Engineer: The target is endoribonuclease L-PSP from Coriobacteriia, possibly a single domain of it: MKYSINAALAPEALGPYSQGTTAGRLVFAAGQVAVREDDPSRLVDGGITEQTERVIQIVSVLLAEAGCTLADVAQTTVYLADLDDLDAMNEVYGRHFVTPAPARSVVEVARLPLGALVEMDCVACR

The starting antibody Fv, numbered sequentially along its heavy (H:) and light (L:) chains, is: VH: EVQLVESGGGLVQPGGSLRLSCAASGFIISERGMSWVRQAPGKGLEWVSVILYDGRIYYADSVKGRFTISRHNSKNTLYLQMNSLRAEDTAVYYCARGRKSLRVWGQGTTVTVSS VL: DIVMTQSPSFLSASVGDRVTITCRASQGDEYNTVAWYQQKPGKAPKLLIYAVKILKSGVPSRFSGSGSGTEFTLTISSLQPEDFATYYCQQLDDNNRLTFGQGTKLEIK

In silico complex, binder last:
């Protein structure tokens, strides 16, 4: 049975989607960009490092609503505006996703919401 | 350490040919966009060609049909084959990594097309 | 094809001045691709700013980028002696071709 995740400390869904969902043991986090806590219409200041930190922070909040931590993440998909940011994104990512790391895809896209440098979604298992 | 080193420049007569090489280290060349950019003496930057990670290739109109970009993945080396050279091809040629922006540049190699 | 027109072509300013260089594109920057490069005499260009406003790691914070649509600016908030260089803007078109502006030579007085 599918249930929605409604985390007060995560950005509201601005469209026909949920912040995340649960289905049995599986937890799905919607793709997140690095919006400011005080103004979700704007990105955090800084570049790929700051945006990756903020995206992972938001995902952690969503997962916590379903009783998961980043250690429970089985799969991530990372969307980059520019693959030349890969190494800097990996430096942040590797500090948060420790062994055994999630399965992962990284892709370059034409653009992301708000002109973001990075977006990430994930699947966790509780 | 990420590094790009160009070679193969020199003096060549009009109508001649020359092959430039760019040896890459610290990353895998086939996973990134790679470009050639040139700069004529006292002039600005002119993009010449790109090969994307998936093998798509694009050229500036000024070199299309005369220049061929390629890469040798096991040697981690980018090439520019220049045929039917003209005086206006005289420039410093840089290889650079990136698609939307050029993050890493080599030192350049000089091509002079003169009789 | 995109044409990138920089203004001014030449600029002379004093240490400590605020300097602004403008780049006008013949087509809008739908994919947020505008970048700025610095080139010192005898050296390869180096990237300062990408994605219109994102400062590359290691670039001093006195550099900033802004703009949208067809008009973009590079600003140096307090000019330093080492900022003597030629500056280029760049855009990526819909056909994966890069186009550079003609350059702005900045001389420090």
């Amino acid at each position: 049975m599918k249930y929605s995740i409604n985390a007060a400390l995560a950005p509201e869904a601005l469209g026909p989607y949920s912040q995340g969902t649960t289905a049995g043991r599986l937890v799905f986090a919607a793709g997140q960009v690095a919006v400011r806590e005080d103004d979700p219409s704007r990105l955090v200041d800084g570049g790929i490092t700051e945006q990756t930190e903020r995206v992972i922070q938001i995902v952690s909040v969503l997962l916590a609503e379903a009783g998961c931590t980043l250690a429970d993440v089985a799969q991530t998909t990372v969307y980059l505006a520019d693959l030349d940011d890969l190494d800097a994104m990996n430096e942040v990512y590797g500090r948060h996703f420790v062994t055994p790391a999630p399965a992962r895809s990284v892709v370059e896209v034409a653009r992301l919401p708000l002109g973001a440098l990075v977006e990430m979604d994930c699947v966790a298992c509780r | 350490e990420v590094q790009l080193v160009e070679s193969g420049g020199g003096l060549v007569q009009p109508g001649g040919s020359l092959r430039l090489s760019c040896a890459a280290s610290g990353f895998i060349i086939s996973e990134r966009g790679m470009s050639w950019v040139r700069q004529a003496p006292g002039k600005g930057l002119e993009w010449v060609s790109v090969i994307l990670y998936d093998g798509r290739i694009y050229y500036a109109d000024s070199v299309k049909g005369r220049f061929t970009i390629s890469r040798h993945n096991s040697k981690n080396t980018l090439y520019l084959q220049m045929n039917s050279l003209r005086a206006e091809d005289t420039a410093v040629y840089y290889c650079a990594r990136g698609r939307k922006s050029l993050r890493v540049w080599g030192q350049g190699t000089t091509v002079t097309v003169s009789s | 094809d995109i044409v990138m027109t920089q203004s001014p072509s030449f600029l002379s300013a004093s240490v400590g001045d605020r300097v602004t260089i403008t780049c006008r594109a013949s087509q809008g920057d739908e994919y947020n691709t505008v970048a700025w490069y610095q080139q010192k005499p005898g050296k390869a260009p180096k990237l300062l700013i990408y994605a219109v406003k994102i400062l590359k790691s290691g670039v001093p914070s006195r550099f900033s980028g802004s703009g949208s649509g067809t008009e973009f600016t590079l600003t140096i908030s307090s000019l330093q002696p080492e900022d003597f260089a030629t500056y280029y803007c760049q855009q990526l078109d819909d056909n994966n071709r890069l186009t550079f502006g003609q350059g702005t030579k900045l001389e420090i007085k």

Analyst: Every structure and binding outcome here is a computed prediction, not a measurement.

Engineer: Should H:R103H + L:I54L bind worse than the starting design?

Analyst: Yes, it is predicted to be far worse. H:Arg103 in CDR-H3 forms salt bridges with the target's Asp82 and Asp85 and rests against Asp84, while L:Ile54 in CDR-L2 touches target Leu117. The variant has no reliable placement. Histidine is shorter and mostly neutral, so it probably suits that acidic cluster poorly, though either mutation could contribute.

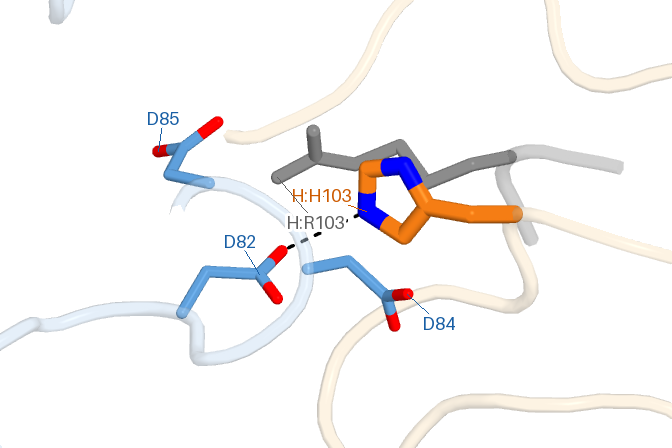
H:R103H is shown near Asp82, Asp84 and Asp85, with the old side chain gray, the new one orange and target residues blue. Throughout, dashed lines are the polar contacts of just the one model drawn; the discussion ignores those that don't recur across predictions.

Engineer: Could H:R32M + H:S101Y give a tighter hold?

Analyst: No, the expected hold is much looser. H:Arg32 in CDR-H1 pairs with Asp84 and Asp87 on a target helix, and H:Ser101 in CDR-H3 grazes Asp82 and Asp84. Methionine removes a charge and tyrosine may crowd the site, but the modelled complex is too uncertain to show either effect.

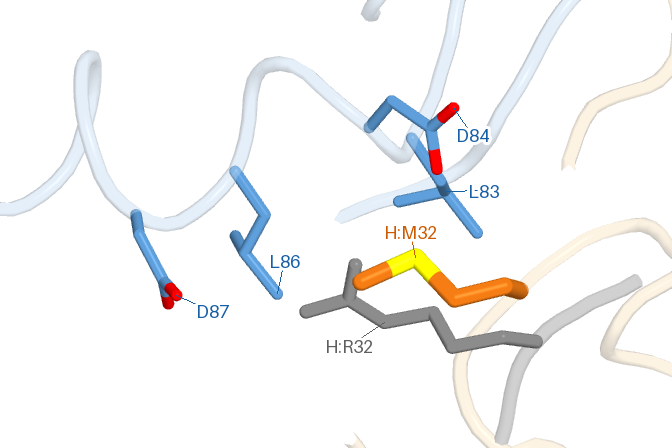
H:R32M is shown with target Leu83, Asp84, Leu86 and Asp87.

Engineer: Would I regret ordering H:R103Y + L:N32W?

Analyst: Probably, since predicted binding falls sharply. Tyrosine cannot replace the salt bridges of H:Arg103, and tryptophan adds considerable bulk where L:Asn32 in CDR-L1 just brushes target Gly115. No dependable arrangement emerges, and the starting design remains the current lead.

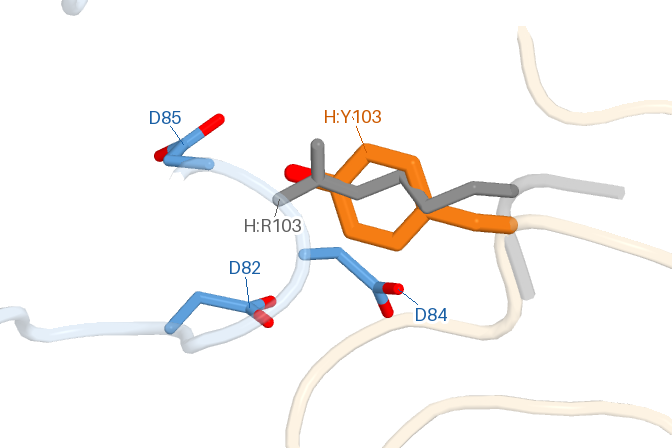
H:R103Y is shown with target Asp82, Asp84 and Asp85.

Engineer: Should L:T33S bind worse than the current lead?

Analyst: No, it is predicted to bind better and becomes the current lead. Neither side chain at this CDR-L1 position keeps contact with the target. However, neighboring L:Asn32 gains a hydrogen bond to the Gly115 backbone, so removing a methyl group may let the loop settle differently. H:Arg99 gains backbone bonds to Ala81 and Val109, while H:Lys100 loses its bond to Val109. L:Tyr50 and L:Ile54 stop resting against Asp85 and Leu117, respectively.

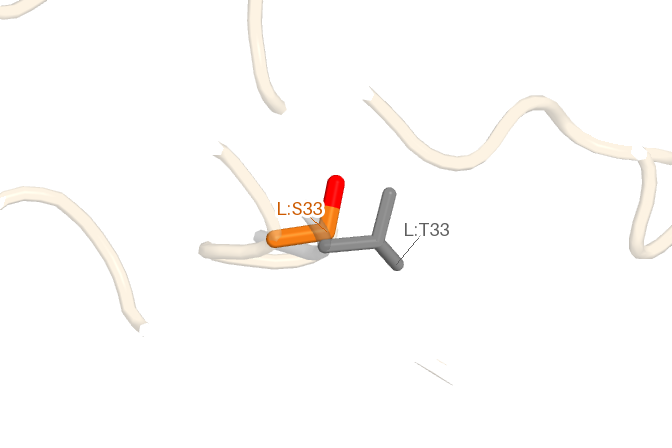
L:T33S is shown, with no target residue close enough to draw.

Engineer: Could H:R32Y + H:R103D tighten the hold?

Analyst: No, the modelled hold is far looser, with no trustworthy placement. Both arginines form salt bridges in the current lead, H:Arg32 with Asp84 and H:Arg103 with Asp82 and Asp85. The variant removes both positive charges and adds a negative one, which the target's aspartates would likely repel.

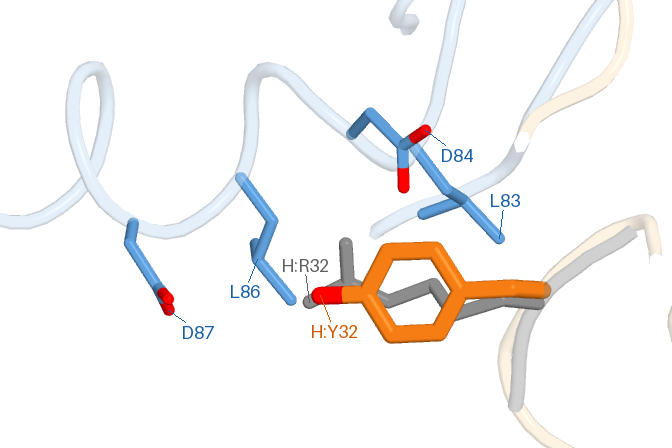
H:R32Y, laid onto the earlier design's pose, is shown with target Leu83, Asp84, Leu86 and Asp87.

Engineer: Would I regret ordering H:R97K + L:K56H?

Analyst: No, predicted binding improves, and both mutations enter the current lead. H:Lys97 in CDR-H3 keeps arginine's salt bridge and close fit with Asp84. Light-chain position 56, in CDR-L2, has no lasting contact before or after. H:Ser101 gains a hydrogen bond to Asp82, and L:Tyr50 and L:Ile54 recover their lost contacts. H:Arg99 gives up its backbone bonds and its snug fit against Glu108. Neither mutation can be credited alone.

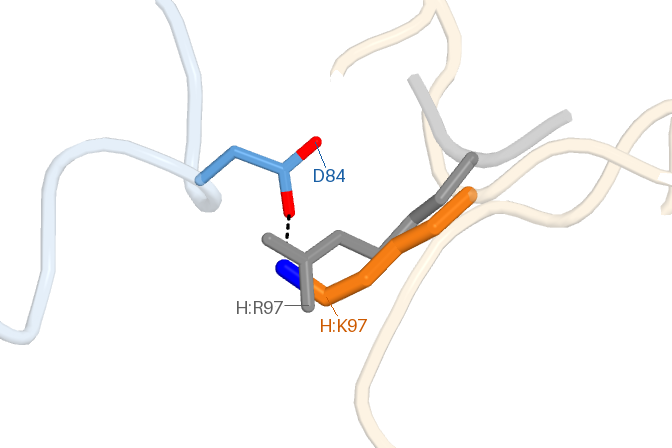
H:R97K is shown with target Asp84.

Engineer: Should the reversion L:S33T bind worse than the current lead?

Analyst: Yes, the prediction is worse. The position still makes no stable contact, but the bond from L:Asn32 to Gly115 disappears. That bond arrives with serine and leaves with threonine, which supports an indirect effect through loop shape.

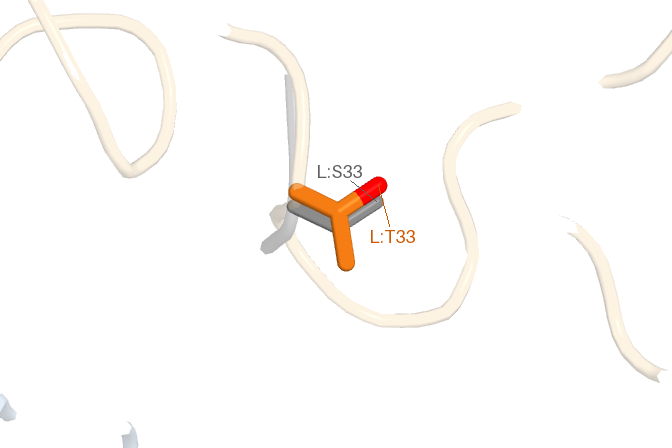
L:S33T is shown, with no target residue near enough to include.

Engineer: Could L:E30D + L:N32P give a tighter hold?

Analyst: No, a looser hold is expected. L:Glu30 lightly touches target Arg111 and L:Asn32 bonds to and lies against Gly115, whereas neither replacement stays in contact. Proline has no hydrogen-bond donor and restricts the backbone, which may reshape CDR-L1. L:Asp29 gains a salt bridge to Arg111, and L:Tyr31 moves from Ala110 to Leu114 and Gly115, but these changes apparently do not compensate.

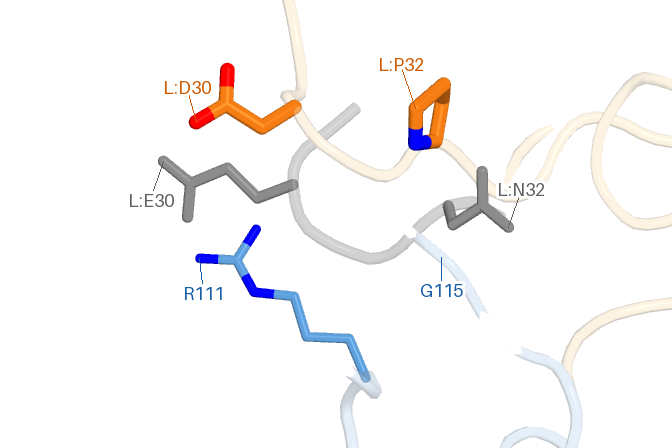
L:N32P and L:E30D are shown with target Arg111 and Gly115.

Engineer: Would I regret ordering H:R32N?

Analyst: Probably, because predicted binding is far worse. Arginine's salt bridge with Asp84 gives way to a glancing contact from the short, neutral asparagine, although H:Arg99 settles against Glu108. This single mutation isolates the importance of H:Arg32 and suggests that reach and positive charge matter here, consistent with the methionine and tyrosine variants.

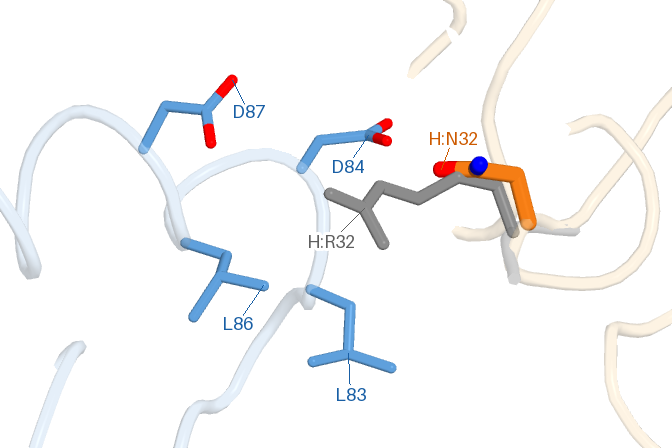
H:R32N is shown with target Leu83, Asp84, Leu86 and Asp87.

Engineer: Should H:R99N + L:D93S bind worse than the current lead?

Analyst: No, it is predicted to bind better, and both mutations carry forward. H:Asn99 in CDR-H3 replaces arginine's salt bridge to Glu108, on a target strand, with a hydrogen bond. H:Lys100 now lies against Glu108 too, perhaps because its smaller neighbor leaves room. Light-chain position 93, in CDR-L3, has no persistent contact either way, though shedding a negative charge could help against an acidic site. Their contributions cannot be separated.

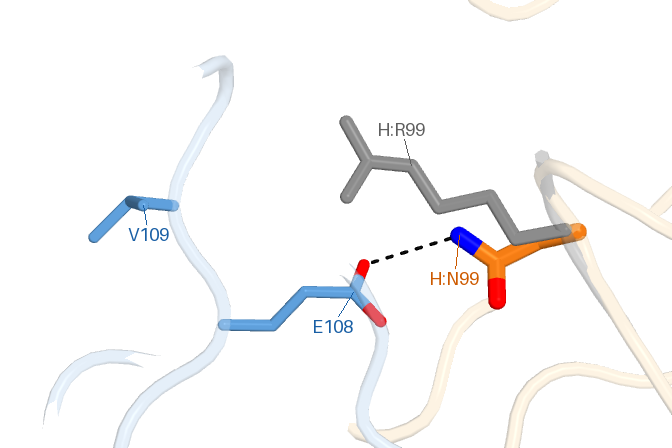
H:R99N is shown with target Glu108 and Val109.

Engineer: Could H:R103G tighten the hold?

Analyst: No, the computed hold is looser. Glycine has no side chain, so the salt bridges to Asp82 and Asp85 and the contact with Asp84 all vanish. The drop is smaller than in the earlier paired variants at this position, so losing arginine may explain only part of those results.

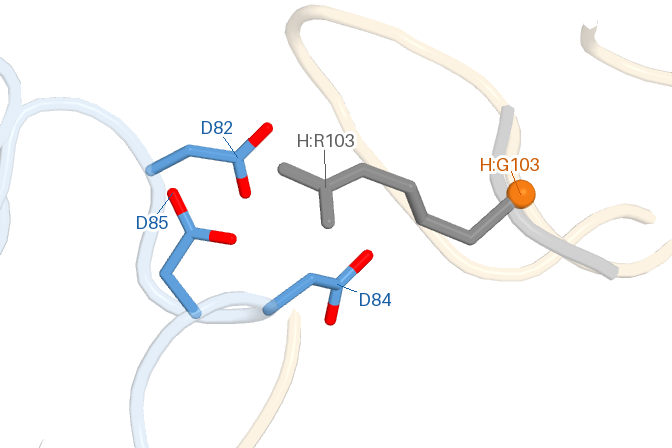
H:R103G is shown with target Asp82, Asp84 and Asp85.

Engineer: Would I regret ordering H:E31K + H:Y53R?

Analyst: Probably, as predicted binding worsens. Lysine at heavy-chain position 31 in CDR-H1 skims Leu83 just as glutamate does, and arginine in CDR-H2 rests against Leu83 as H:Tyr53 does. Neither gains a salt bridge, and a charged group may suit leucine less well than an aromatic ring. L:Asn32 also loses its contacts with Gly115, which the local changes do not explain.

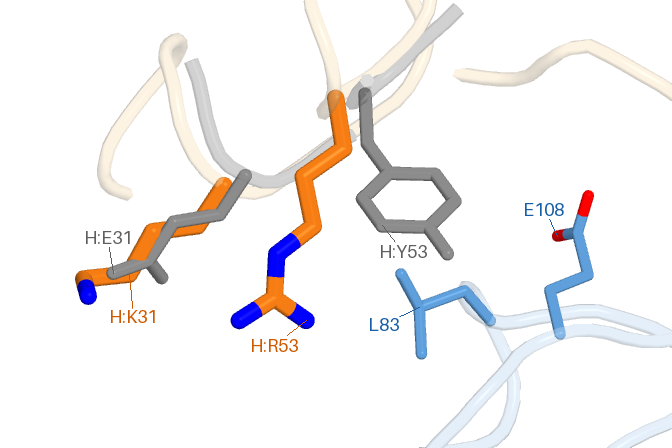
H:Y53R and H:E31K are shown with target Leu83 and Glu108.

Engineer: Should H:I29V bind worse than the current lead?

Analyst: No, the prediction is about the same, and the current lead stays. Neither hydrophobic side chain at this CDR-H1 position engages the target consistently, and trimming one carbon seems tolerated.

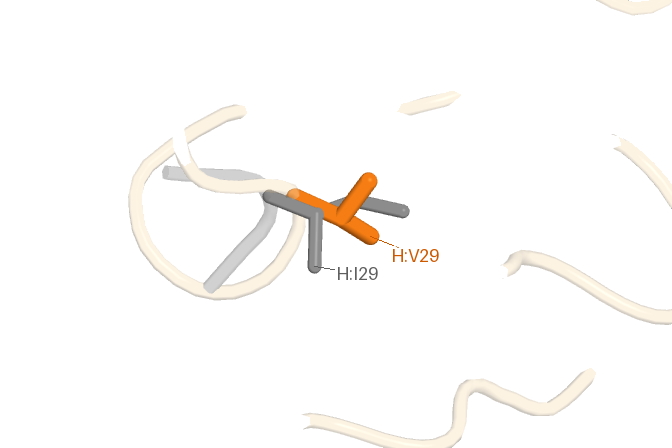
H:I29V is shown, with no target residue within drawing range.

Engineer: Could H:I29V + H:L52R give a tighter hold?

Analyst: No, the predicted hold is looser. Heavy-chain position 29 stays out of contact. H:Leu52 in CDR-H2 has no regular target partner, while arginine there forms a salt bridge with Glu108, and the L:Asp29 backbone gains a bond to Arg111. However, H:Arg32 loses its salt bridge to Asp84, H:Lys97 fits less closely against Asp84, and H:Ser101 loses its bond to Asp82. Since H:I29V alone changes little, H:L52R is the likely cause, perhaps by drawing the binder away from the aspartates.

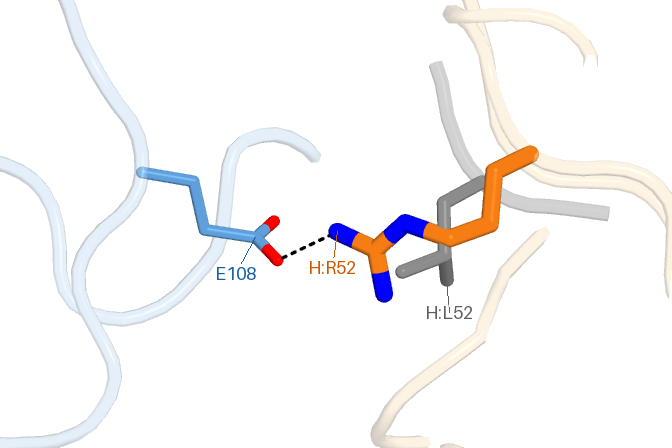
H:L52R is shown with target Glu108.

Engineer: Which design is best overall?

Analyst: The one carrying H:R97K + H:R99N + L:T33S + L:K56H + L:D93S. It is predicted to bind far better than the start, with moderate confidence in its interface. Its sequence is: VH: EVQLVESGGGLVQPGGSLRLSCAASGFIISERGMSWVRQAPGKGLEWVSVILYDGRIYYADSVKGRFTISRHNSKNTLYLQMNSLRAEDTAVYYCAKGNKSLRVWGQGTTVTVSS VL: DIVMTQSPSFLSASVGDRVTITCRASQGDEYNSVAWYQQKPGKAPKLLIYAVKILHSGVPSRFSGSGSGTEFTLTISSLQPEDFATYYCQQLSDNNRLTFGQGTKLEIK

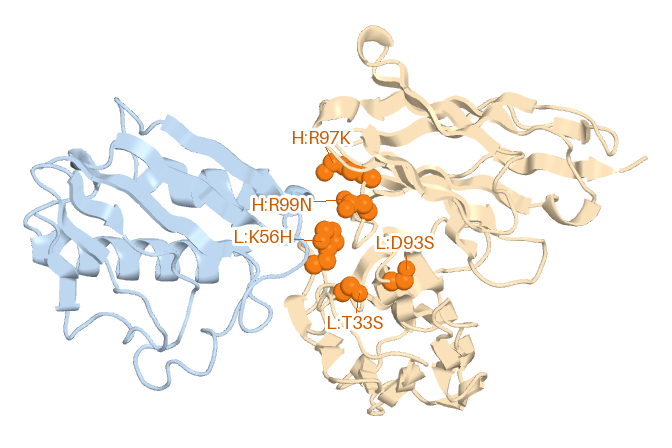
The whole final complex is shown with the target pale blue, the binder pale orange and side chains that differ from the start as orange spheres.

Engineer: What does this target want from a binder?

Analyst: The predictions favor long, positive side chains facing Asp82, Asp84, Asp85 and Asp87, supplied by H:Arg32, H:Lys97 and H:Arg103, with hydrogen bonds from H:Ser101 and framework L:Tyr50. At Glu108, neutral, polar H:Asn99 suffices beside H:Lys100, which also bonds to the backbone of Ala81, Val109 and Ala110. Around the edges, the favored design sets H:Tyr53 against Leu83, L:Tyr31 against Ala110 and L:Ile54 against Gly47 and Leu117. It keeps small L:Ser33 next to L:Asn32, which bonds to Gly115.

The predictions argue against replacing H:Arg32 or H:Arg103, disrupting the CDR-L1 contact with Gly115, or adding positive charge indiscriminately. Even a new salt bridge can accompany weaker predicted binding when contacts with the aspartate cluster are lost.